# Substitutions in a minibinder for a sulfur carrier protein

The target is the molybdopterin synthase sulfur carrier subunit from Aneurinibacillus.

Target sequence: MITIKLFAAMAEEAGLENIQIPYQKGLTTEDVKQWLIDAYPILAARVPAAMVAVNQTFVPTEHILIDEDEVAFIPPVSGG

Starting binder: GMTQKEIVEKTLELLKEKYPDRVMPMKDGTYVVDVPATPKLPRPSNVILNPETAEFKDSEGYSAEEHLEALQ

In silico complex, binder last:
């Protein structure tokens, strides 16, 4: 299973903070983004803008997942 | 007054106390915190902070001082 964690407004809009999806070999962070948009269309604008972390490490580009990975979607931030 | 580092350290301390299940420590020493809406800060926000570097960022533009005040 892959655990998806949604933060702040993304969690509020989706109505949940944690989602589990089946793992399959070759799954990437871009596949998870598309899954989220398909399952939660309200997030369609937020998903491309989000920062992504895998197992508590920020990943700036597409990342290949392994089973039991945790993928966090974090709304963008500004200094402040 | 408090330094920026002291403000960030105290804010993280209070966030961990009030929202222990909403604090995600990152491997680089950064913390990502899912802060719910409150009467003082009416929009939920994502806080990214580092107590070692004194960095503080917020998705709604709230400052570290505003969070600290709201937590006290």
């Amino acid at each position: 299973m892959i655990t998806i964690k949604l933060f702040a407004a993304m969690a509020e809009e989706a109505g949940l903070e944690n989602i589990q999806i089946p793992y399959q070999k070759g799954l990437t962070t871009e596949d998870v983004k598309q899954w989220l948009i398909d399952a939660y269309p309200i997030l369609a604008a937020r998903v491309p803008a989000a920062m992504v972390a895998v197992n508590q490490t920020f990943v700036p580009t597409e990342h290949i997942l392994i089973d039991e990975d945790e993928v966090a979607f974090i709304p963008p931030v500004s200094g402040g | 007054g408090m330094t920026q580092k002291e403000i960030v350290e105290k804010t993280l301390e209070l966030l961990k106390e009030k929202y222990p299940d909403r604090v995600m420590p990152m491997k680089d020493g950064t913390y990502v915190v899912d802060v719910p809406a409150t009467p003082k800060l009416p929009r939920p926000s994502n806080v990214i902070l580092n107590p070692e570097t004194a960095e503080f960022k917020d998705s709604e533009g709230y400052s570290a001082e505003e969070h600290l005040e709201a937590l006290q």

All structures and outcomes here are computed, with each effect drawn from comparing predicted interfaces rather than from measurement.

1. The binder's Met26 rests on target Gln56, Thr57 and Phe58, and its Lys27 hydrogen-bonds to the target backbone at Asn55 and Gln56. Is leucine in place of both predicted to make the binder engage more strongly? Result: No, less strongly. No reliable pose emerges, perhaps because leucines suit this partly polar edge poorly. The starting binder remains the current lead.

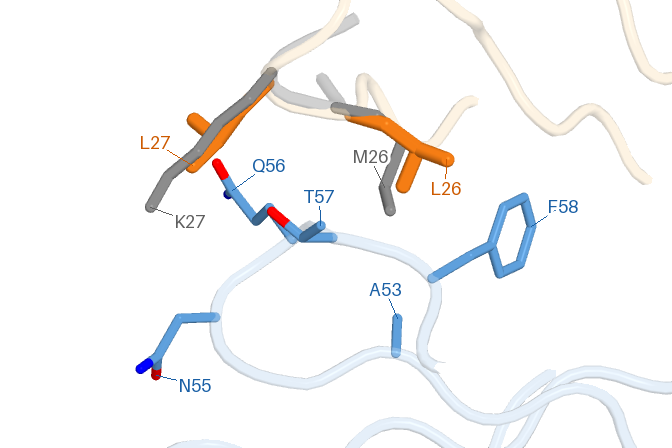
Leucine in place of Met26 and Lys27 near target Asn55 to Phe58, with old side chains gray, new ones orange and target residues blue. In every panel, a dashed line is a polar contact in that particular model; the description keeps to bonds found in a majority of the models.

2. Binder Asp34 touches target Phe7 and bonds to the Ala8 backbone, Phe56 grazes target Gly79 and Gly80, and Ser63 has no steady contact. Which way does predicted affinity move with valine in place of Asp34, tyrosine in place of Phe56 and alanine in place of Ser63? Result: Sharply downward. The pose becomes uncertain, possibly through loss of the aspartate's hydrogen bond.

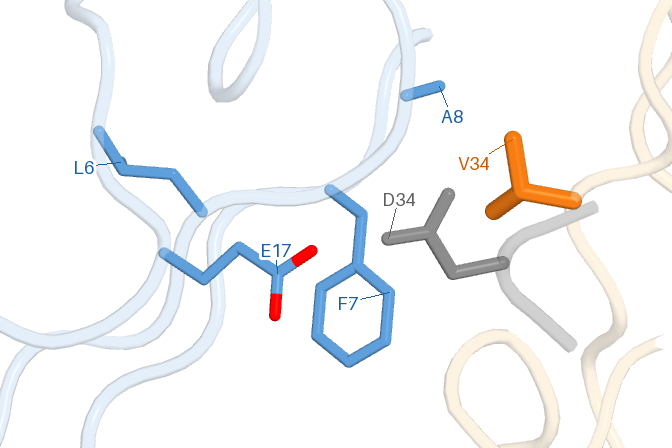
Valine in place of Asp34, near target Phe7, Ala8 and Glu17.

3. Binder Arg22 forms a salt bridge with target Glu17. Is tyrosine in its place a predicted improvement on the current lead? Result: No, a step backward. The binder cannot be placed confidently, plausibly because neutral tyrosine cannot replace the charge pair.

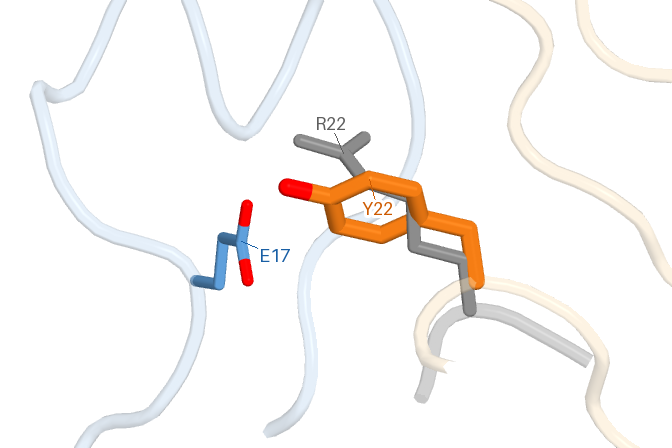
Tyrosine in place of Arg22, near target Glu17.

4. Binder Val32 sits against target Phe7 and Ile74, while Arg22 pairs with target Glu17. Is binding expected to be better or worse with leucine in place of Val32 and phenylalanine in place of Arg22? Result: Much worse. No dependable pose emerges; lost charge and added bulk may both contribute.

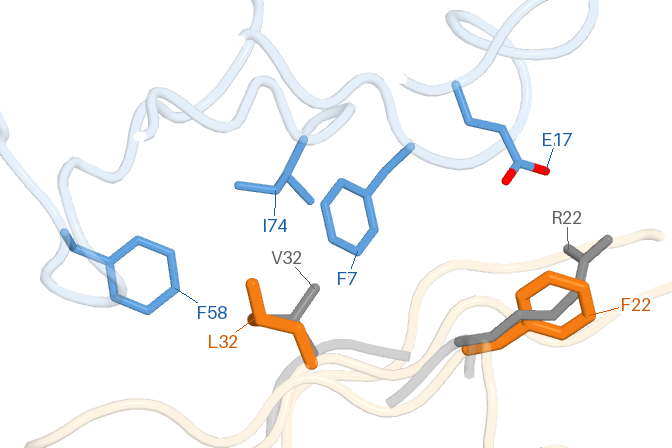
Leucine in place of Val32 and phenylalanine in place of Arg22, near target Phe7, Glu17 and Ile74.

5. Binder Asn46 touches target Pro75 and hydrogen-bonds to its backbone. Does valine in place of Asn46 let the modelled binder engage more strongly? Result: Yes, far more strongly. Valine meets target Ile74 and Pro75, suggesting that this greasy patch rewards nonpolar packing over a hydrogen bond. This design becomes the current lead.

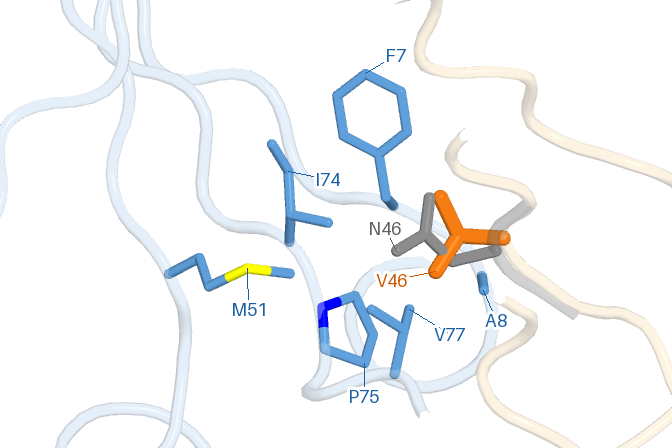
Valine in place of Asn46, near target Ile74 and Pro75.

6. Binder Val46 contacts target Ile74 and Pro75, Asp58 pairs backbones with target Ser78, and Tyr62 brushes target Gly80. Where does predicted affinity go with asparagine in place of Val46, tyrosine in place of Asp58 and lysine in place of Tyr62? Result: Downward. Tyr58 adds contact with target Gly79, but Asn46 gives up target Ile74, probably undoing the valine's benefit.

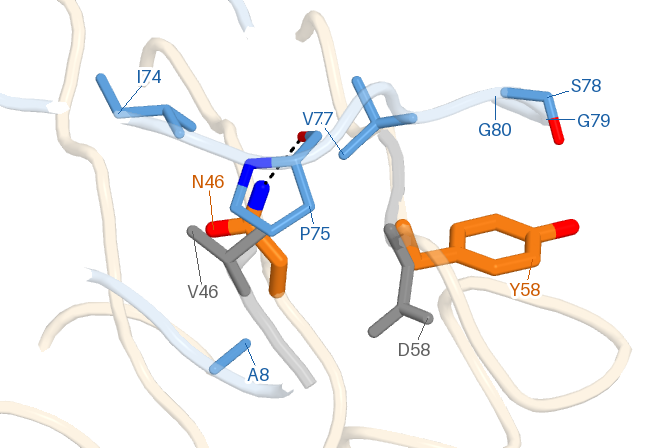
Asparagine in place of Val46 and tyrosine in place of Asp58, near target Ile74, Pro75 and Ser78.

7. Binder Val32 touches target Phe7 and Ile74, Asp34 meets target Phe7 and Ala8, and Ile48 covers target Met51 and Val77. Are phenylalanine, asparagine and alanine in their respective places a predicted improvement? Result: No, a long step backward. Asn34 keeps those contacts, but Ala48 only skims target Val77, Phe32 shifts from target Phe7 toward Phe58 and Val77, and binder Lys27 loses its hydrogen bonds. Redistributing bulk may unseat the binder.

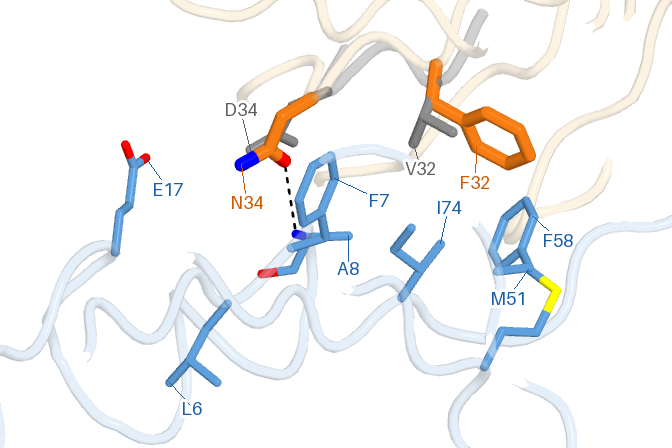
Phenylalanine in place of Val32 and asparagine in place of Asp34, near target Phe7, Phe58 and Ile74.

8. Binder Pro25 bonds through its backbone to target Gln56, and Ser59 lightly touches target Pro75 to Val77. Is predicted binding better or worse with asparagine in place of Pro25 and isoleucine in place of Ser59? Result: Much worse. Ile59 presses on target Pro75 and Val77, but hydrogen bonds to target Gln56 and Ser78 disappear. The larger residue may displace the target's tail.

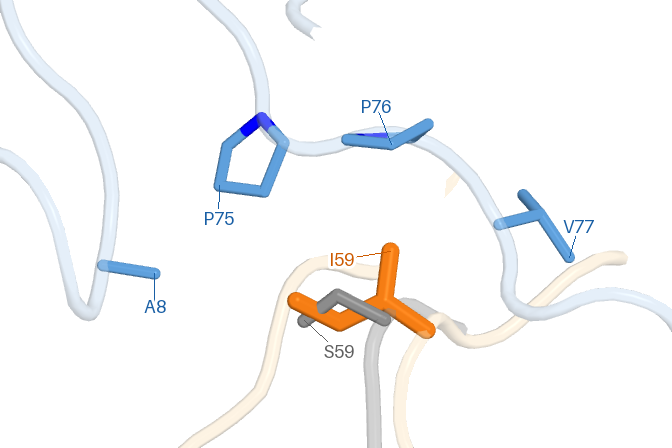
Isoleucine in place of Ser59, near target Pro75 to Val77.

9. Binder Met26 lies along target Gln56 to Phe58, and Thr30 just reaches that phenylalanine. Are glutamine in place of Met26 and serine in place of Thr30 expected to make the binder engage more strongly? Result: Yes, more strongly. Gln26 bonds to the target's Gln56 backbone and binder Arg22 pairs with target Glu17, perhaps outweighing the hydrogen bonds lost by binder Pro25 and Lys27. Both substitutions enter the current lead, their separate effects unknown.

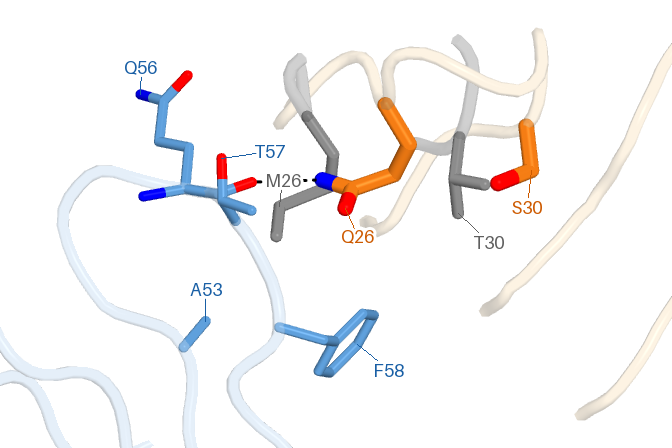
Glutamine in place of Met26 and serine in place of Thr30, near target Gln56 to Phe58.

10. Binder Pro25 now lacks steady contact, Lys57 rests on target Val77 and Ser78, and Asp58 pairs backbones with that serine. Which way does computed affinity move with lysine, asparagine and tyrosine in their respective places? Result: Steeply downward. Without a trustworthy pose, contacts cannot explain the drop.

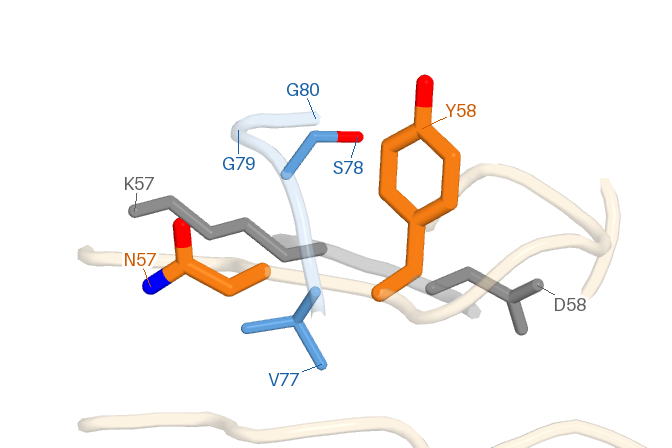
Asparagine in place of Lys57 and tyrosine in place of Asp58, near target Val77 to Gly80.

11. Binder Thr11 has no steady contact, Pro44 touches target Ala8 and Glu12, and Val46 nestles among target Phe7, Ile74, Pro75 and Val77. Are alanine, tyrosine and asparagine in their respective places a predicted improvement? Result: No, a large step backward. Tyr44 keeps the proline's partners, while Asn46 loses target Ile74 and Val77, a likely part of the cost.

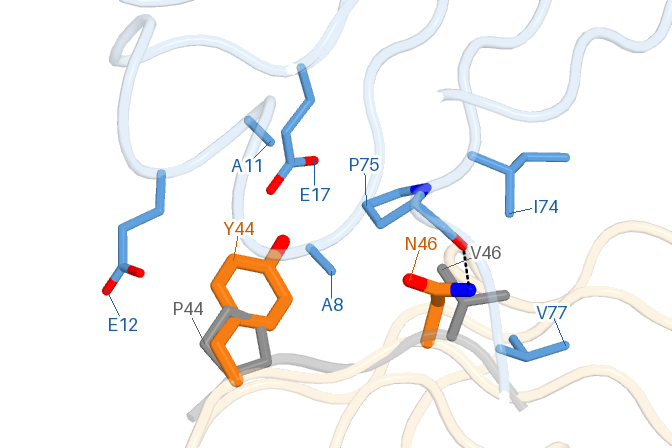
Asparagine in place of Val46 and tyrosine in place of Pro44, near target Ala8, Glu12 and Ile74.

12. Binder Lys57 lies against target Val77 and Ser78, and Asp58 bonds to that serine's backbone. Is modelled binding better or worse with alanine in place of Lys57 and tyrosine in place of Asp58? Result: Much worse. The backbone bond survives, but Ala57 no longer reaches target Ser78, and binder Arg22 and Pro44 lose their contacts. The long lysine may help position the target's tail.

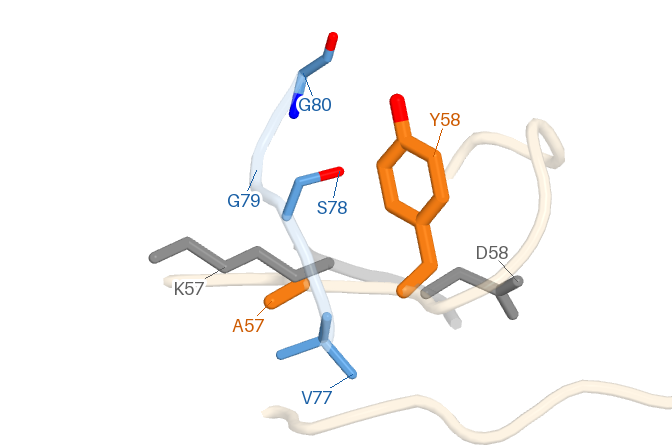
Alanine in place of Lys57 and tyrosine in place of Asp58, near target Val77 to Gly80.

13. Binder Gln26 contacts target Gln56 and Phe58, Pro39 has no steady partner, and Pro44 touches target Ala8 and Glu12. Are methionine, glutamate and arginine in their respective places predicted to make the binder engage more strongly? Result: Yes, far more strongly. Arg44 takes over the salt bridge to target Glu17 from binder Arg22, and binder Asp34 no longer sits near that like charge. Met26 spans target Gln56 to Phe58, and binder Lys27 regains its hydrogen bonds. Charge pairing and packing may both help, and all three substitutions join the current lead.

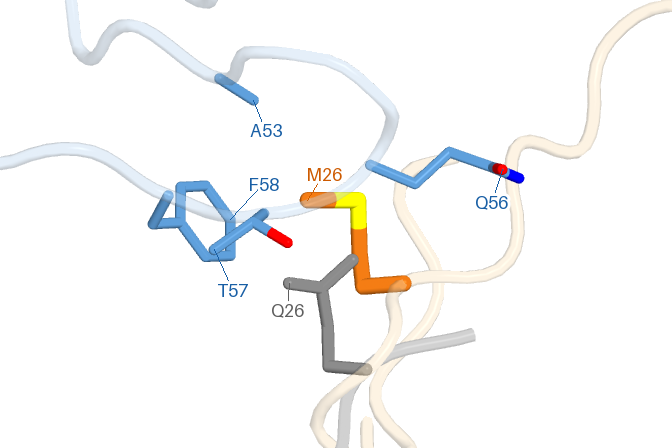
Methionine in place of Gln26, near target Gln56 to Phe58.

14. Binder Met24 covers target Phe7 and Ala72, and Met26 covers target Gln56 to Phe58. Where does predicted affinity go with glutamine in place of Met24 and serine in place of Met26? Result: Far downward. New hydrogen bonds to target Lys5 and Gln56 apparently cannot repay the lost packing on two aromatic rings.

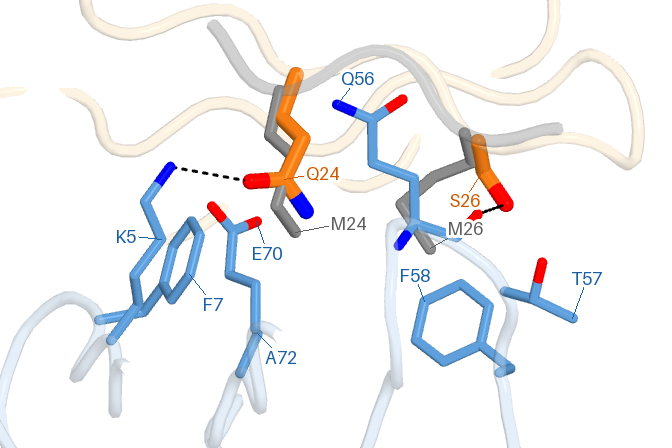
Glutamine in place of Met24 and serine in place of Met26, near target Lys5, Phe7, Gln56 and Phe58.

15. Binder Val46 touches target Phe7, Ala8, Ile74 and Pro75, while binder Val47 and His67 lack steady contacts. Are histidine, alanine and phenylalanine in their respective places an expected improvement? Result: No, a large step backward. His46 bonds to the target backbone at Pro75 and Pro76 but leaves Phe7 and Ile74, again suggesting that polar bonds are a poor trade here.

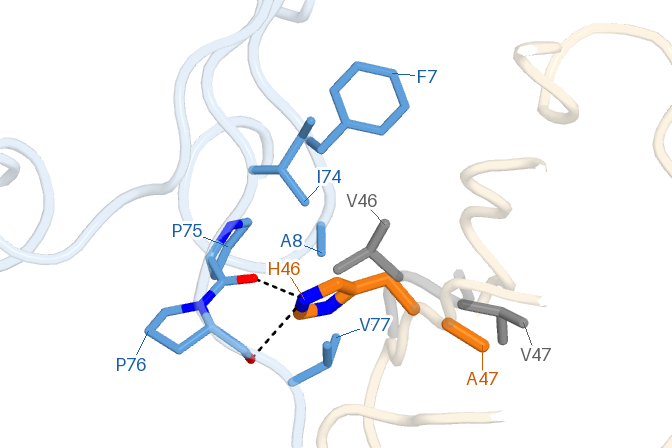
Histidine in place of Val46 and alanine in place of Val47, near target Phe7 and Ile74 to Val77.

16. Binder Arg44 meets target Ala8 and Glu17, and Val46 fills the patch around target Ile74. Is predicted binding better or worse with proline in place of Arg44 and asparagine in place of Val46? Result: Much worse. The salt bridge vanishes and binder Asp34 again lies near target Glu17. Asn46 keeps the valine's partners, so any cost there probably comes from burying a polar group.

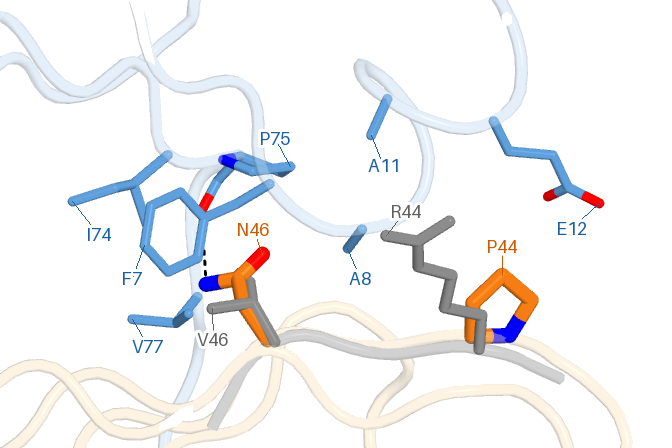
Asparagine in place of Val46 and proline in place of Arg44, near target Ala8, Glu12 and Ile74.

17. Binder Ser30 grazes target Phe58, and Val32 touches target Phe7 and Ile74. Do threonine in place of Ser30 and tryptophan in place of Val32 let the modelled binder engage more strongly? Result: No, far less strongly. Trp32 leaves target Phe7 and reaches Met51, Ala53 and Phe58, seemingly crowding binder Met26 and Ile48 off that last ring.

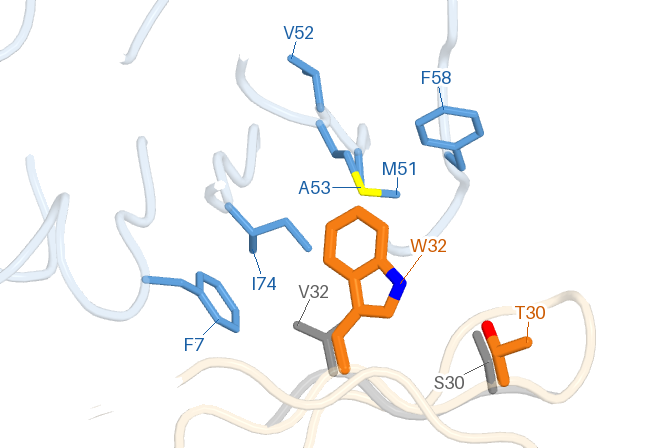
Tryptophan in place of Val32 and threonine in place of Ser30, near target Phe7, Met51 and Phe58.

18. Binder Lys27 bonds to target Asn55 and Gln56, Asp58 bonds to target Ser78, and Ser59 skims target Ala8 and Pro75 to Val77. Which way does predicted affinity move with arginine, glutamate and leucine in their respective places? Result: Sharply downward. The hydrogen bonds persist, but Leu59 leans on target Pro75 and binder Val46 loses target Phe7 and Ala8. Bulk at position 59 may again disturb the fit.

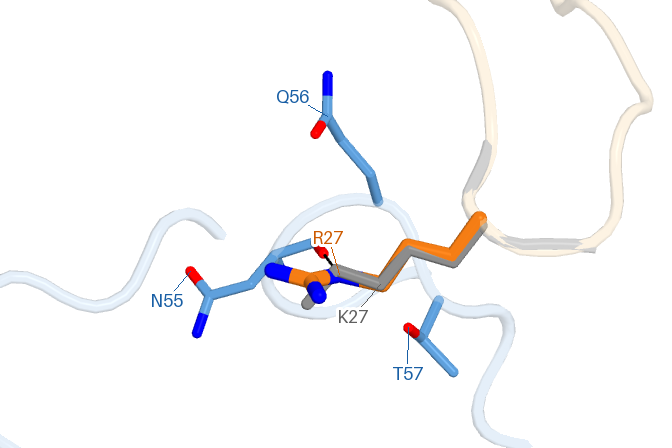
Arginine in place of Lys27, near target Asn55 to Thr57.

19. Binder Asp34 touches target Phe7 and bonds to the Ala8 backbone, while Arg44 meets target Ala8 and Glu17. Are leucine in place of Asp34 and asparagine in place of Arg44 a predicted improvement? Result: No, a large step backward. No convincing pose remains, plausibly because the new side chains cannot supply the same hydrogen bond and salt bridge.

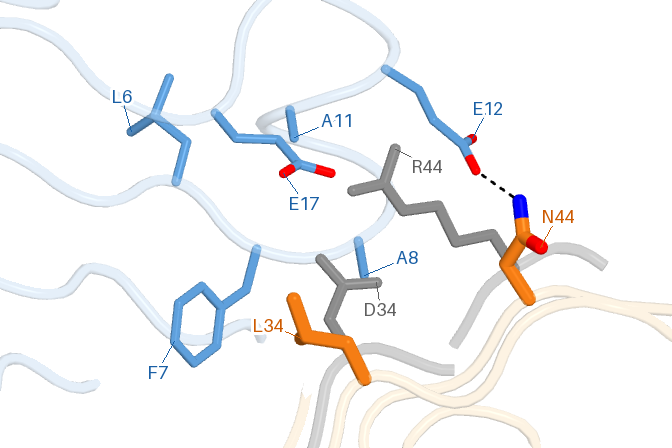
Leucine in place of Asp34 and asparagine in place of Arg44, near target Phe7, Ala8 and Glu17.

The best overall is design 13, which has a confidently modelled interface and is predicted to bind far better than the start. It carries serine in place of Thr30, glutamate in place of Pro39, arginine in place of Pro44 and valine in place of Asn46.

Final binder: GMTQKEIVEKTLELLKEKYPDRVMPMKDGSYVVDVPATEKLPRRSVVILNPETAEFKDSEGYSAEEHLEALQ

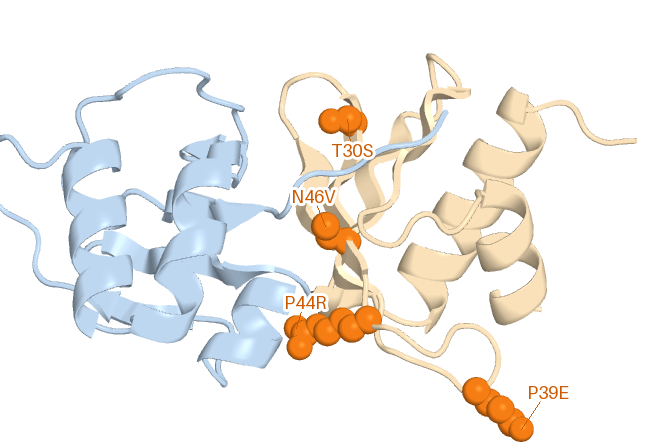
The final complex, with the target pale blue, the binder pale orange and side chains that differ from the start as orange spheres.

What does this target want from a binder? The predictions favor moderately sized nonpolar side chains over target Phe7, Met51, Phe58, Ile74 and Pro75, supplied by binder Met24, Met26, Val32, Val46 and Ile48. Only Val46 has its benefit shown by a single substitution, and position 26 also accepts glutamine in one improved design.

Around that core, the predictions favor an arginine reaching target Glu17 and binder Asp34 bonding to the target's Ala8 backbone. Binder Lys27, Phe56 and Asp58 pair backbones with target Gln56, Gly80 and Ser78 respectively, and binder Lys57 lies along the target's tail.

They disfavor polar residues at binder position 46. On the less certain evidence of combined substitutions, they also disfavor extra bulk at 32 or 59, nonpolar residues at 34, shortened side chains at 48 or 57, and making both 24 and 26 polar.